The target was a PqqD family protein from Erythrobacteraceae, possibly a single domain of it.

Target sequence: MAMIRKAASDIIETDVDDETIIVSLESGEMFSLSGTARAIWEKLEAGMDESDLVDALTDEFEVEEEVLRADLAKFLADSREAGLIES

Starting binder sequence: SRRIERIRRVVERFARIVEARVEDRRDELSPEDRALLEAIEAGSIIAFRGGRPSRRLGRARRELSEGEAYERLLRIYRALEGELERAELERAQ

Predicted starting complex, target first:
């Protein structure tokens, strides 16, 4: 099981209203996270494997686990490509 | 530190974007900086919501008023300034 960690040394993050704004220090790209995406991001604070993350999210949200796993996988892939989580 | 220097570059970039917006000189910004300014004013750039990422450039799912767009730009800029200040204070300790 691989631990999923924020690329903390390569990003800035800050909360603005109900969003989390992330800036990649390498690319200068800016991202806005809200809703479930923001909740996923906040659970990565201490590092977490994907299975634990699914468990925590299904406890917090009323969503089918299969749907959540697909959305989470997509979010993690996009975040890794954007340099927001460690490779 | 290398991280503080990279944060400073981001903050300085945004300072130039804000100045250009205030002085109505956005045509002097690089194409990338102008696109970023316009994406911020449109209410989003790349958003992840509802468990699914979505990409939006230019206008968002609703149009921001000119005042709302300016307020969004300033809030983002001030938050980034805060991050630089926090990083500098931590280094000094």
């Amino acid at each position: 099981m691989a631990m999923i960690r924020k690329a903390a040394s390569d990003i800035i993050e800050t909360d603005v209203d109900d969003e989390t704004i992330i800036v990649s220090l390498e690319s200068g790209e800016m991202f806005s996270l809200s809703g479930t995406a923001r909740a996923i991001w906040e659970k990565l604070e201490a590092g977490m494997d994907e299975s634990d993350l699914v468990d925590a999210l299904t406890d917090e949200f009323e969503v089918e686990e299969e749907v959540l796993r697909a959305d989470l996988a997509k979010f993690l892939a996009d975040s890794r490509e954007a340099g927001l989580i460690e490779s | 530190s290398r991280r503080i220097e990279r944060i400073r570059r981001v903050v300085e970039r945004f300072a130039r974007i804000v100045e250009a917006r205030v002085e109505d000189r956005r045509d002097e910004l690089s194409p990338e900086d102008r696109a970023l300014l316009e994406a911020i004013e449109a209410g989003s750039i790349i958003a992840f919501r509802g468990g699914r990422p979505s990409r939006r450039l230019g206008r968002a799912r609703r149009e921001l008023s000119e005042g709302e767009a300016y307020e969004r730009l300033l809030r983002i800029y001030r938050a980034l300034e805060g991050e630089l200040e926090r990083a500098e204070l931590e280094r000094a300790q």

Every structure and outcome here came from computer prediction, and none was measured in a lab.

## Round 1: positions 3 and 83

In simulations of the complex, the binder with isoleucine in place of Arg3 and lysine in place of Glu83 was predicted to bind less favorably than the starting design. Arg3 had hydrogen-bonded to the target's backbone at Ala8, Ser9 and Ile11, which an isoleucine side chain cannot do. Lys83 still rested on the target's Ile12, but the binder shifted and its Ile76 left the target's Met30. The starting sequence remained the working design.

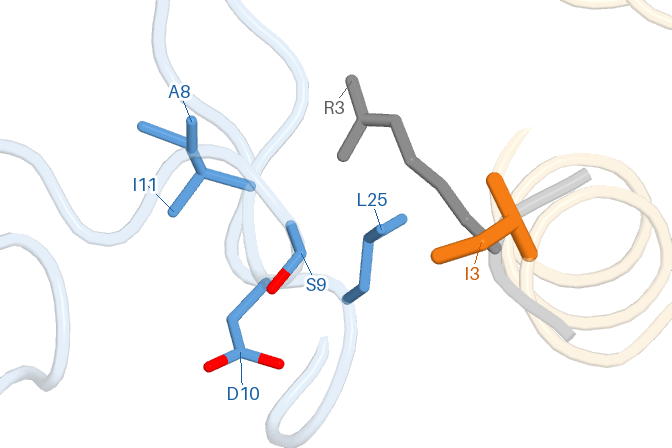
Isoleucine in place of Arg3 near the target's Ala8, Ser9 and Ile11, with the old side chain gray, the new one orange and target residues blue. The close-ups each come from a single predicted structure, whose polar contacts are dashed; the text goes by what most predictions agree on, which may be fewer bonds.

## Round 2: positions 10, 48 and 75

Methionine in place of Val10, glutamate in place of Phe48 and asparagine in place of Arg75: a much worse predicted binder, with no reliable placement on the target. Phe48 had lain against the target's Ala37, Phe75 and Asp78, where a negative charge would seem unwelcome. Asparagine also could not preserve Arg75's salt bridge to the target's Asp17.

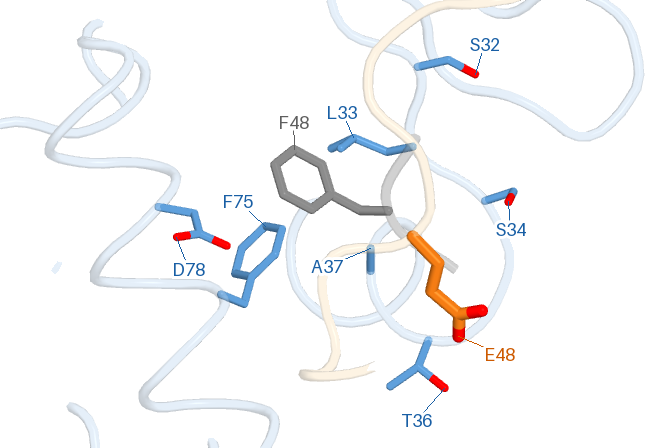
Glutamate in place of Phe48, with the target's Ala37, Phe75 and Asp78.

## Round 3: positions 3 and 13

With isoleucine in place of Arg3 and asparagine in place of Arg13, the modelled binder appeared to hold the target about as tightly. Neither new residue kept a steady contact, so the arginines' hydrogen bonds, including Arg13's to the backbone of the target's Gly28, seemed dispensable. That cast suspicion on Lys83 in round 1, without isolating it. Neither swap was kept.

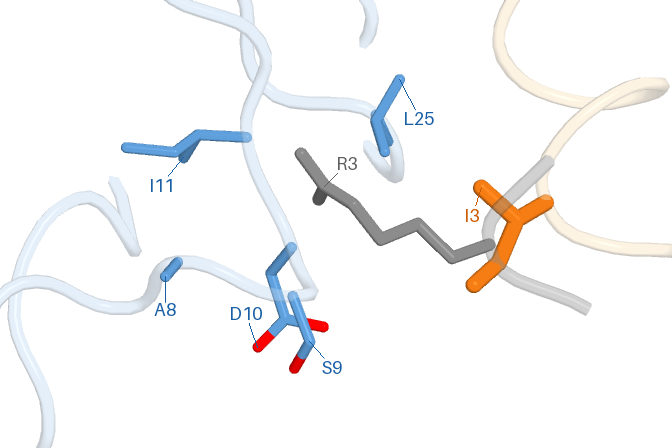
Isoleucine in place of Arg3, beside the target's Ala8, Ser9 and Ile11.

## Round 4: positions 6 and 83

Isoleucine in place of Arg6, with aspartate in place of Glu83, was predicted to strongly disfavor complex formation. The old residues had leaned on the target's Leu25 and Ile12, respectively. Shorter side chains may have reached these poorly, but no dependable complex emerged to show it.

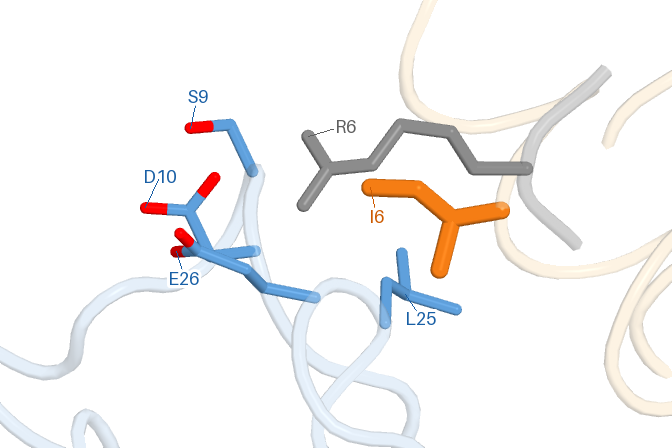
Isoleucine in place of Arg6, laid onto the earlier pose near the target's Leu25 and Glu26.

## Round 5: positions 45 and 80

In simulations, the variant with methionine in place of Ile45 and glutamate in place of Leu80 was computed to bind far less favorably, and its position was uncertain. Ile45 had touched the target's Met30, while Leu80 had grazed the target's Ile12 and Val23. A charge beside those nonpolar residues was plausibly costly.

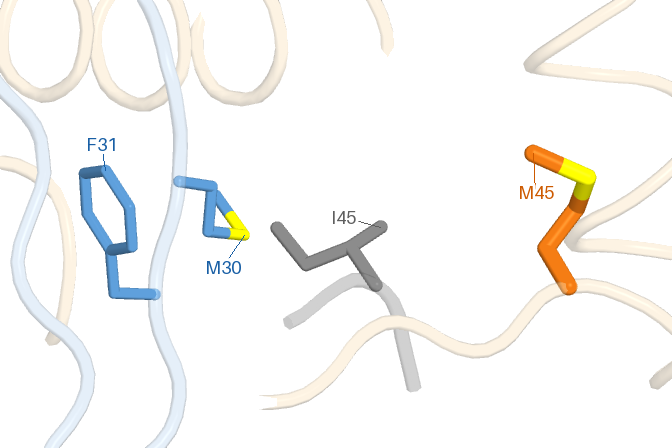
Methionine in place of Ile45, laid onto the earlier pose by the target's Met30 and Phe31.

## Round 6: positions 3, 6 and 49

Lysine in place of both Arg3 and Arg6, and methionine in place of Arg49: essentially no change in predicted binding. The binder shifted, and both lysines lay against the target's Leu25. Lys6 gained a salt bridge to the target's Glu26, perhaps offsetting Arg3's lost hydrogen bonds. Position 49 still made no lasting contact, and the working design stayed unchanged.

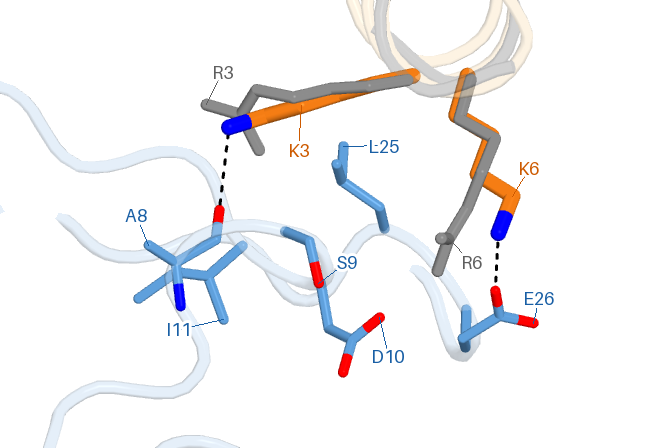
Lysines in place of Arg3 and Arg6, with the target's Ser9, Leu25 and Glu26.

## Round 7: positions 47 and 79

With arginine in place of Ala47 and isoleucine in place of Ala79, the binder was expected to bind much less tightly. The alanines had sat by the target's Ser32 and Thr14, respectively. Larger residues may have crowded those strands, though the prediction settled on no convincing arrangement.

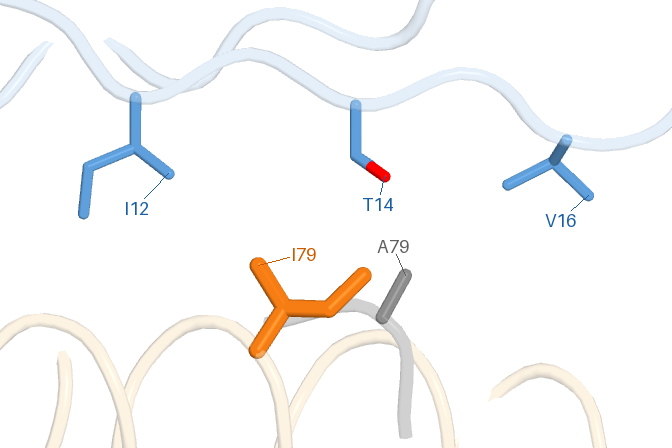
Isoleucine in place of Ala79, with the target's Ile12, Thr14 and Val16.

## Round 8: positions 45, 48 and 80

Phenylalanine in place of Ile45, tyrosine in place of Phe48 and histidine in place of Leu80 likely disfavored the modelled complex heavily. No trustworthy pose remained. Bulk near the target's Met30 or polarity near its Ile12 and Val23 could have been responsible, but the swaps could not be separated.

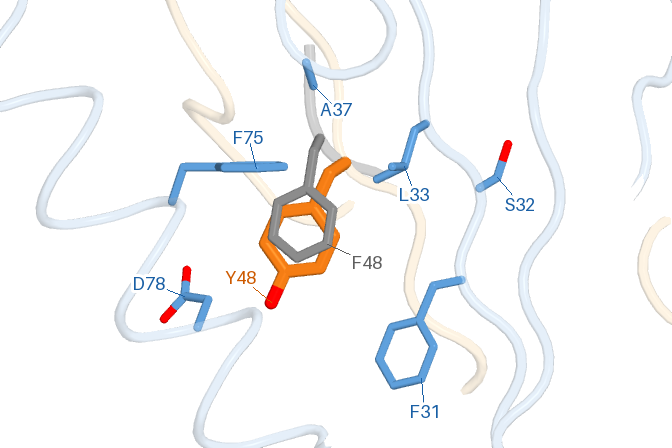
Tyrosine in place of Phe48, with the target's Leu33, Phe75 and Asp78.

## Round 9: positions 45, 48 and 57

In simulations, the variant with proline in place of Ile45, tyrosine in place of Phe48 and tyrosine in place of Leu57 was predicted to bind more favorably. Tyr48 kept the old contacts with the target's Phe75 and Asp78 and traded Ala37 for Leu33, so tyrosine was tolerable here. Tyr57 brushed the target's Thr36 and Asp71, where leucine had made no steady contact. Pro45 only skimmed the target's Ser32. All three entered the working design.

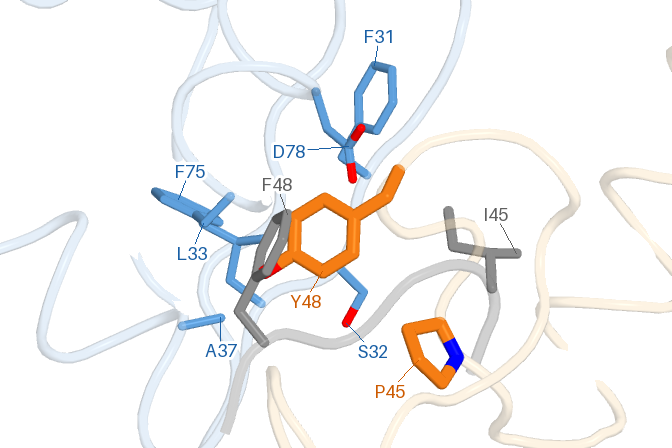
Tyrosine in place of Phe48 and proline in place of Ile45 near the target's Ser32, Leu33 and Phe75, with the old binder laid onto the new pose.

## Round 10: positions 49 and 59

Tyrosine in place of Arg49 and serine in place of Arg59: about the same predicted binding. Neither arginine had engaged the target steadily, nor did Ser59. Tyr49 lightly touched the target's Leu33, Phe75 and Asp78 while Tyr48 lost Phe75, suggesting an even exchange. The swaps were set aside.

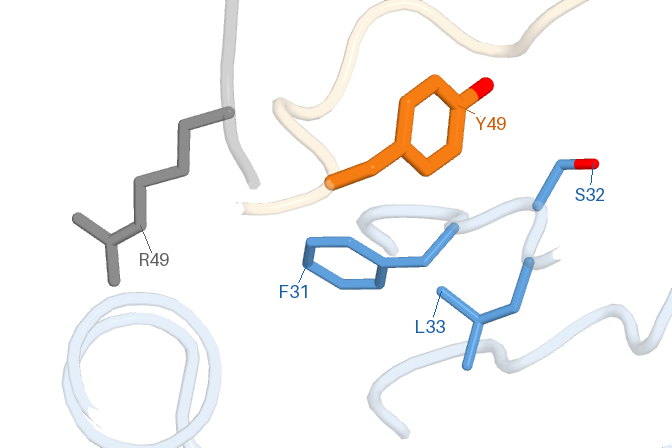
Tyrosine in place of Arg49 by the target's Phe31, Ser32 and Leu33, with the old binder laid onto the new pose.

## Round 11: positions 46, 54 and 57

With serine in place of Ile46, alanine in place of Ser54 and leucine in place of Tyr57, the modelled binder appeared to bind about as tightly. The pose moved, and Ser46 only grazed the target's Met30, where isoleucine had packed. Leu57 found the target's Phe61, possibly compensating, while position 54 stayed unengaged. Nothing was carried forward.

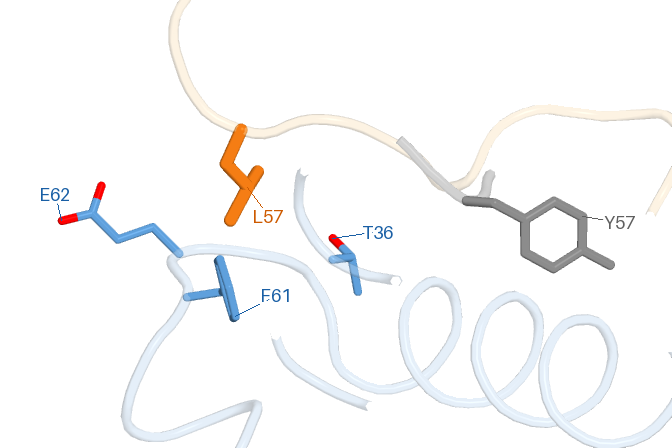
Leucine in place of Tyr57 near the target's Thr36 and Phe61, with the old binder laid onto the new pose.

## Round 12: positions 47 and 83

Lysine in place of Ala47, with glycine in place of Glu83, was predicted to sharply disfavor complex formation, leaving no credible pose. As in round 7, a long, charged residue had replaced the alanine beside the target's Ser32. Glycine also removed the side chain that had touched the target's Ile12 and Thr14, and may have loosened the binder's helix.

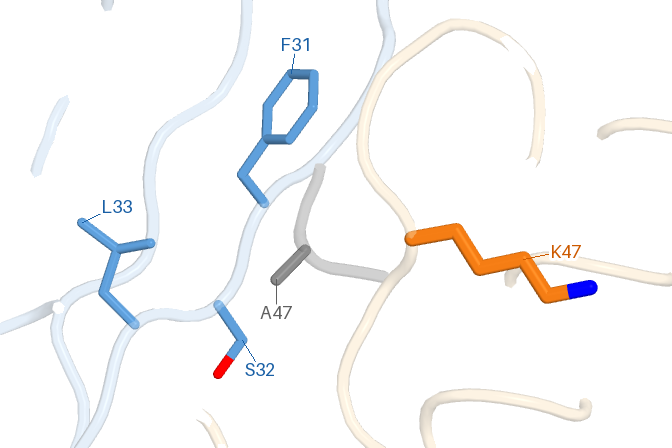
Lysine in place of Ala47, laid onto the earlier pose by the target's Phe31, Ser32 and Leu33.

## Round 13: positions 45, 56 and 83

In simulations, the variant with isoleucine in place of Pro45, leucine in place of Arg56 and threonine in place of Glu83 was computed to bind more favorably than the working design. Arg56 had formed a salt bridge with the target's Asp71. Leu56 instead nestled among the target's Thr36, Ile40, Asp71 and Leu72, and made a backbone hydrogen bond with its Ala37. Burying a nonpolar side chain there plausibly helped, although no variant isolated it. Ile45 made only light contact, and Thr83 retained the target's Ile12. All three were kept.

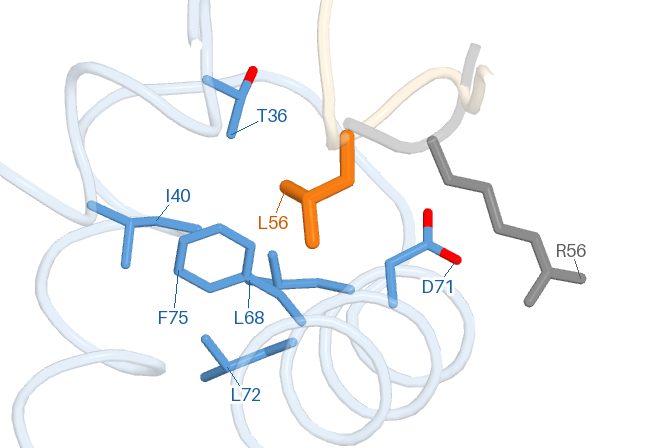
Leucine in place of Arg56, among the target's Thr36, Ile40, Asp71 and Leu72.

## Round 14: positions 56 and 72

Valine in place of Leu56 and lysine in place of Arg72: a far worse predicted binder. Lys72 preserved the salt bridge to the target's Glu19, but Val56 lost all steady contact, and neighboring Tyr57 came off the target's Phe75. Valine was probably too short for leucine's pocket.

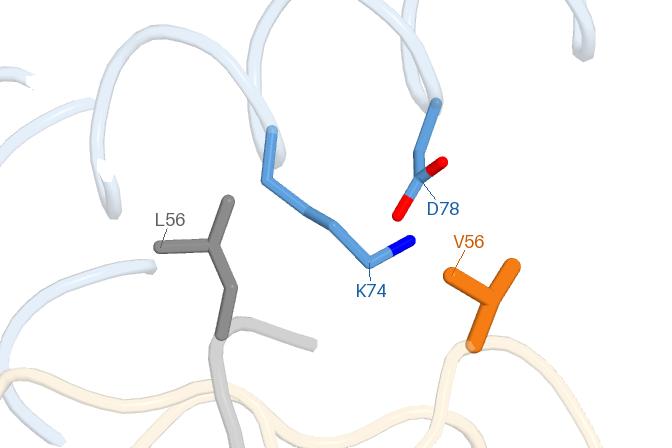
Valine in place of Leu56, with the target's Lys74 and Asp78 and the old binder laid onto the new pose.

## Round 15: positions 49, 55 and 75

With threonine in place of Arg49, asparagine in place of Arg55 and leucine in place of Arg75, the binder was expected to bind less tightly. Arg49 had by then paired with the target's Glu29, and Arg75 with its Asp17. Both salt bridges vanished, which Leu75's contact with the target's Val16 apparently did not repay. Position 55 touched the target only faintly either way.

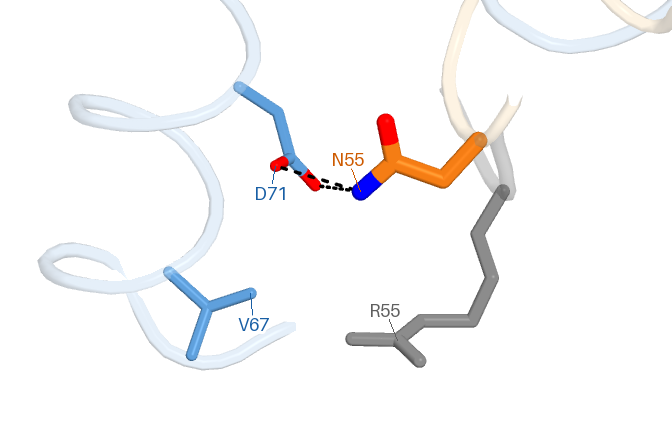
Asparagine in place of Arg55, near the target's Val67 and Asp71.

## Round 16: positions 13, 47 and 56

Leucine in place of Arg13, valine in place of Ala47 and methionine in place of Leu56 likely disfavored the modelled complex greatly. Leu13 lost the hydrogen bond to the target's Gly28, and Val47 met the target's Met30 instead of Phe31. Met56, like valine earlier, made no stable contact, hinting that the pocket needed leucine's shape as well as its nonpolar character.

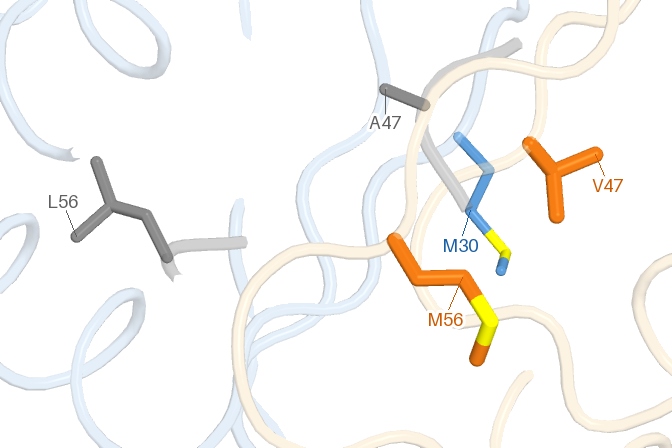
Methionine in place of Leu56 and valine in place of Ala47, with the target's Met30 and the old binder laid onto the new pose.

## Round 17: positions 45 and 76

In simulations, the variant with phenylalanine in place of Ile45 and leucine in place of Ile76 was predicted to bind far less favorably. Phe45 gained packing against the target's Ile21, Met30 and Ser32, while Leu76 kept the target's Ile21 and Met30 but lost Val16. New salt bridges also appeared elsewhere, so the contacts did not explain the drop.

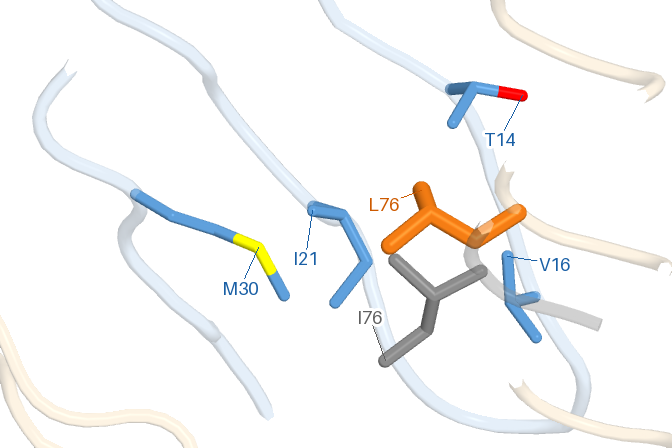
Leucine in place of Ile76, with the target's Val16, Ile21 and Met30.

## Round 18: positions 6 and 53

Leucine in place of Arg6 and glycine in place of Pro53: a better predicted binder. Leu6 lay on the target's Leu25, as arginine had, but offered a wholly nonpolar partner. Position 53 had no steady contact before or after, though glycine may have freed the loop. The binder shifted: Ile46 gained packing on the target's Leu33 and a backbone hydrogen bond with its Ser34, while Leu56 lost its bond to the target's Ala37. Both swaps joined the working design.

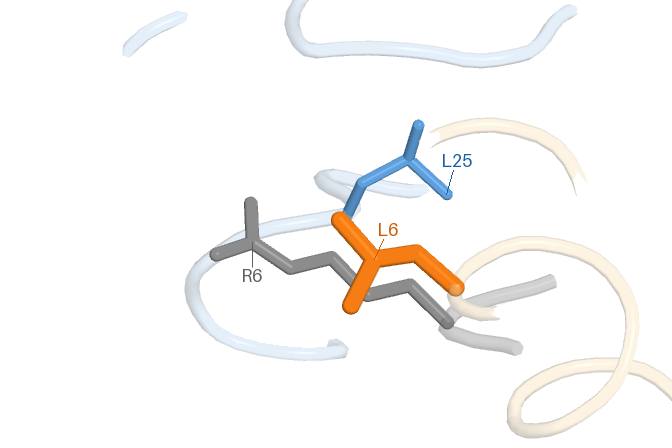
Leucine in place of Arg6, beside the target's Leu25.

## Round 19: positions 3 and 10

With phenylalanine in place of both Arg3 and Val10, the modelled binder appeared to bind less tightly. Phe3 touched the target's Ser9 and Leu25 without arginine's hydrogen bonds. Phe10 spread beyond the target's Val23 onto Gly28 and Met30, yet the binder's Ile46 lost its bond to the target's Ser34. The added bulk may have disturbed the strand pairing.

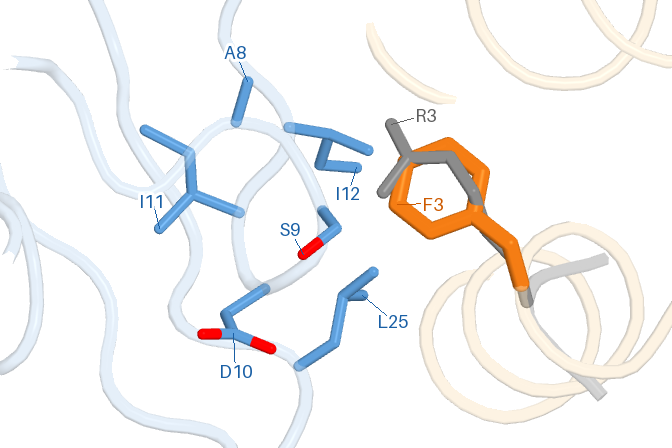
Phenylalanine in place of Arg3, with the target's Ser9, Ile11 and Leu25.

## What the predictions favored

The best design came from round 18, with a confidently modelled interface and far better predicted binding than the start. It carried Leu6, Tyr48, Gly53, Leu56, Tyr57 and Thr83, with Ile45 restored.

Final binder sequence: SRRIELIRRVVERFARIVEARVEDRRDELSPEDRALLEAIEAGSIIAYRGGRGSRLYGRARRELSEGEAYERLLRIYRALEGTLERAELERAQ

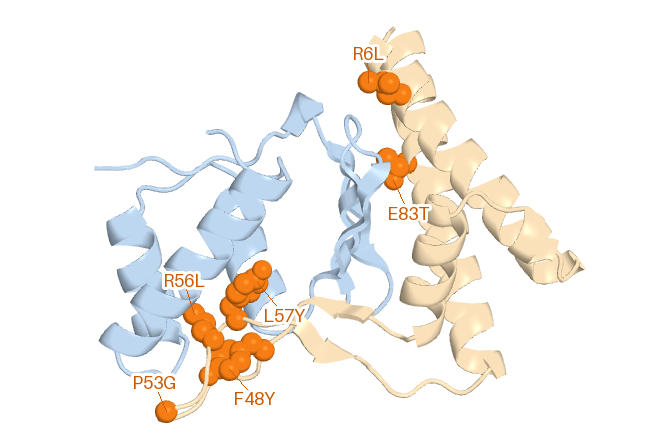
The final complex, with the target pale blue, the binder pale orange and side chains that differ from the start as orange spheres.

The predictions favored nonpolar side chains over the target's strands and adjoining loop: the binder's Leu6, Ile7, Val10, Phe14, Leu36, Ile40, Ile76 and Leu80 covered the target's Ile12, Ile21, Val23, Leu25 and Met30. The binder's Ile46 paired its backbone with the target's Ser32 and Ser34.

Against the target's helices, they favored leucine at binder position 56, seated by the target's Thr36, Ile40, Phe61 and Leu68. The binder's Tyr57 lay along the target's Phe75 and hydrogen-bonded to Asp78, though leucine had served there in an earlier variant. The binder's Arg55, Arg62, Arg72 and Arg75 supplied positive partners for the target's Asp71, Asp18, Glu19 and Asp17.

Since swaps always came together, the cautions on the binder remained inferences. The predictions favored keeping alanine at 47 and 79, and avoiding larger residues at 10, phenylalanine at 45, negative charge at 48, valine or methionine at 56, and polar residues at 80.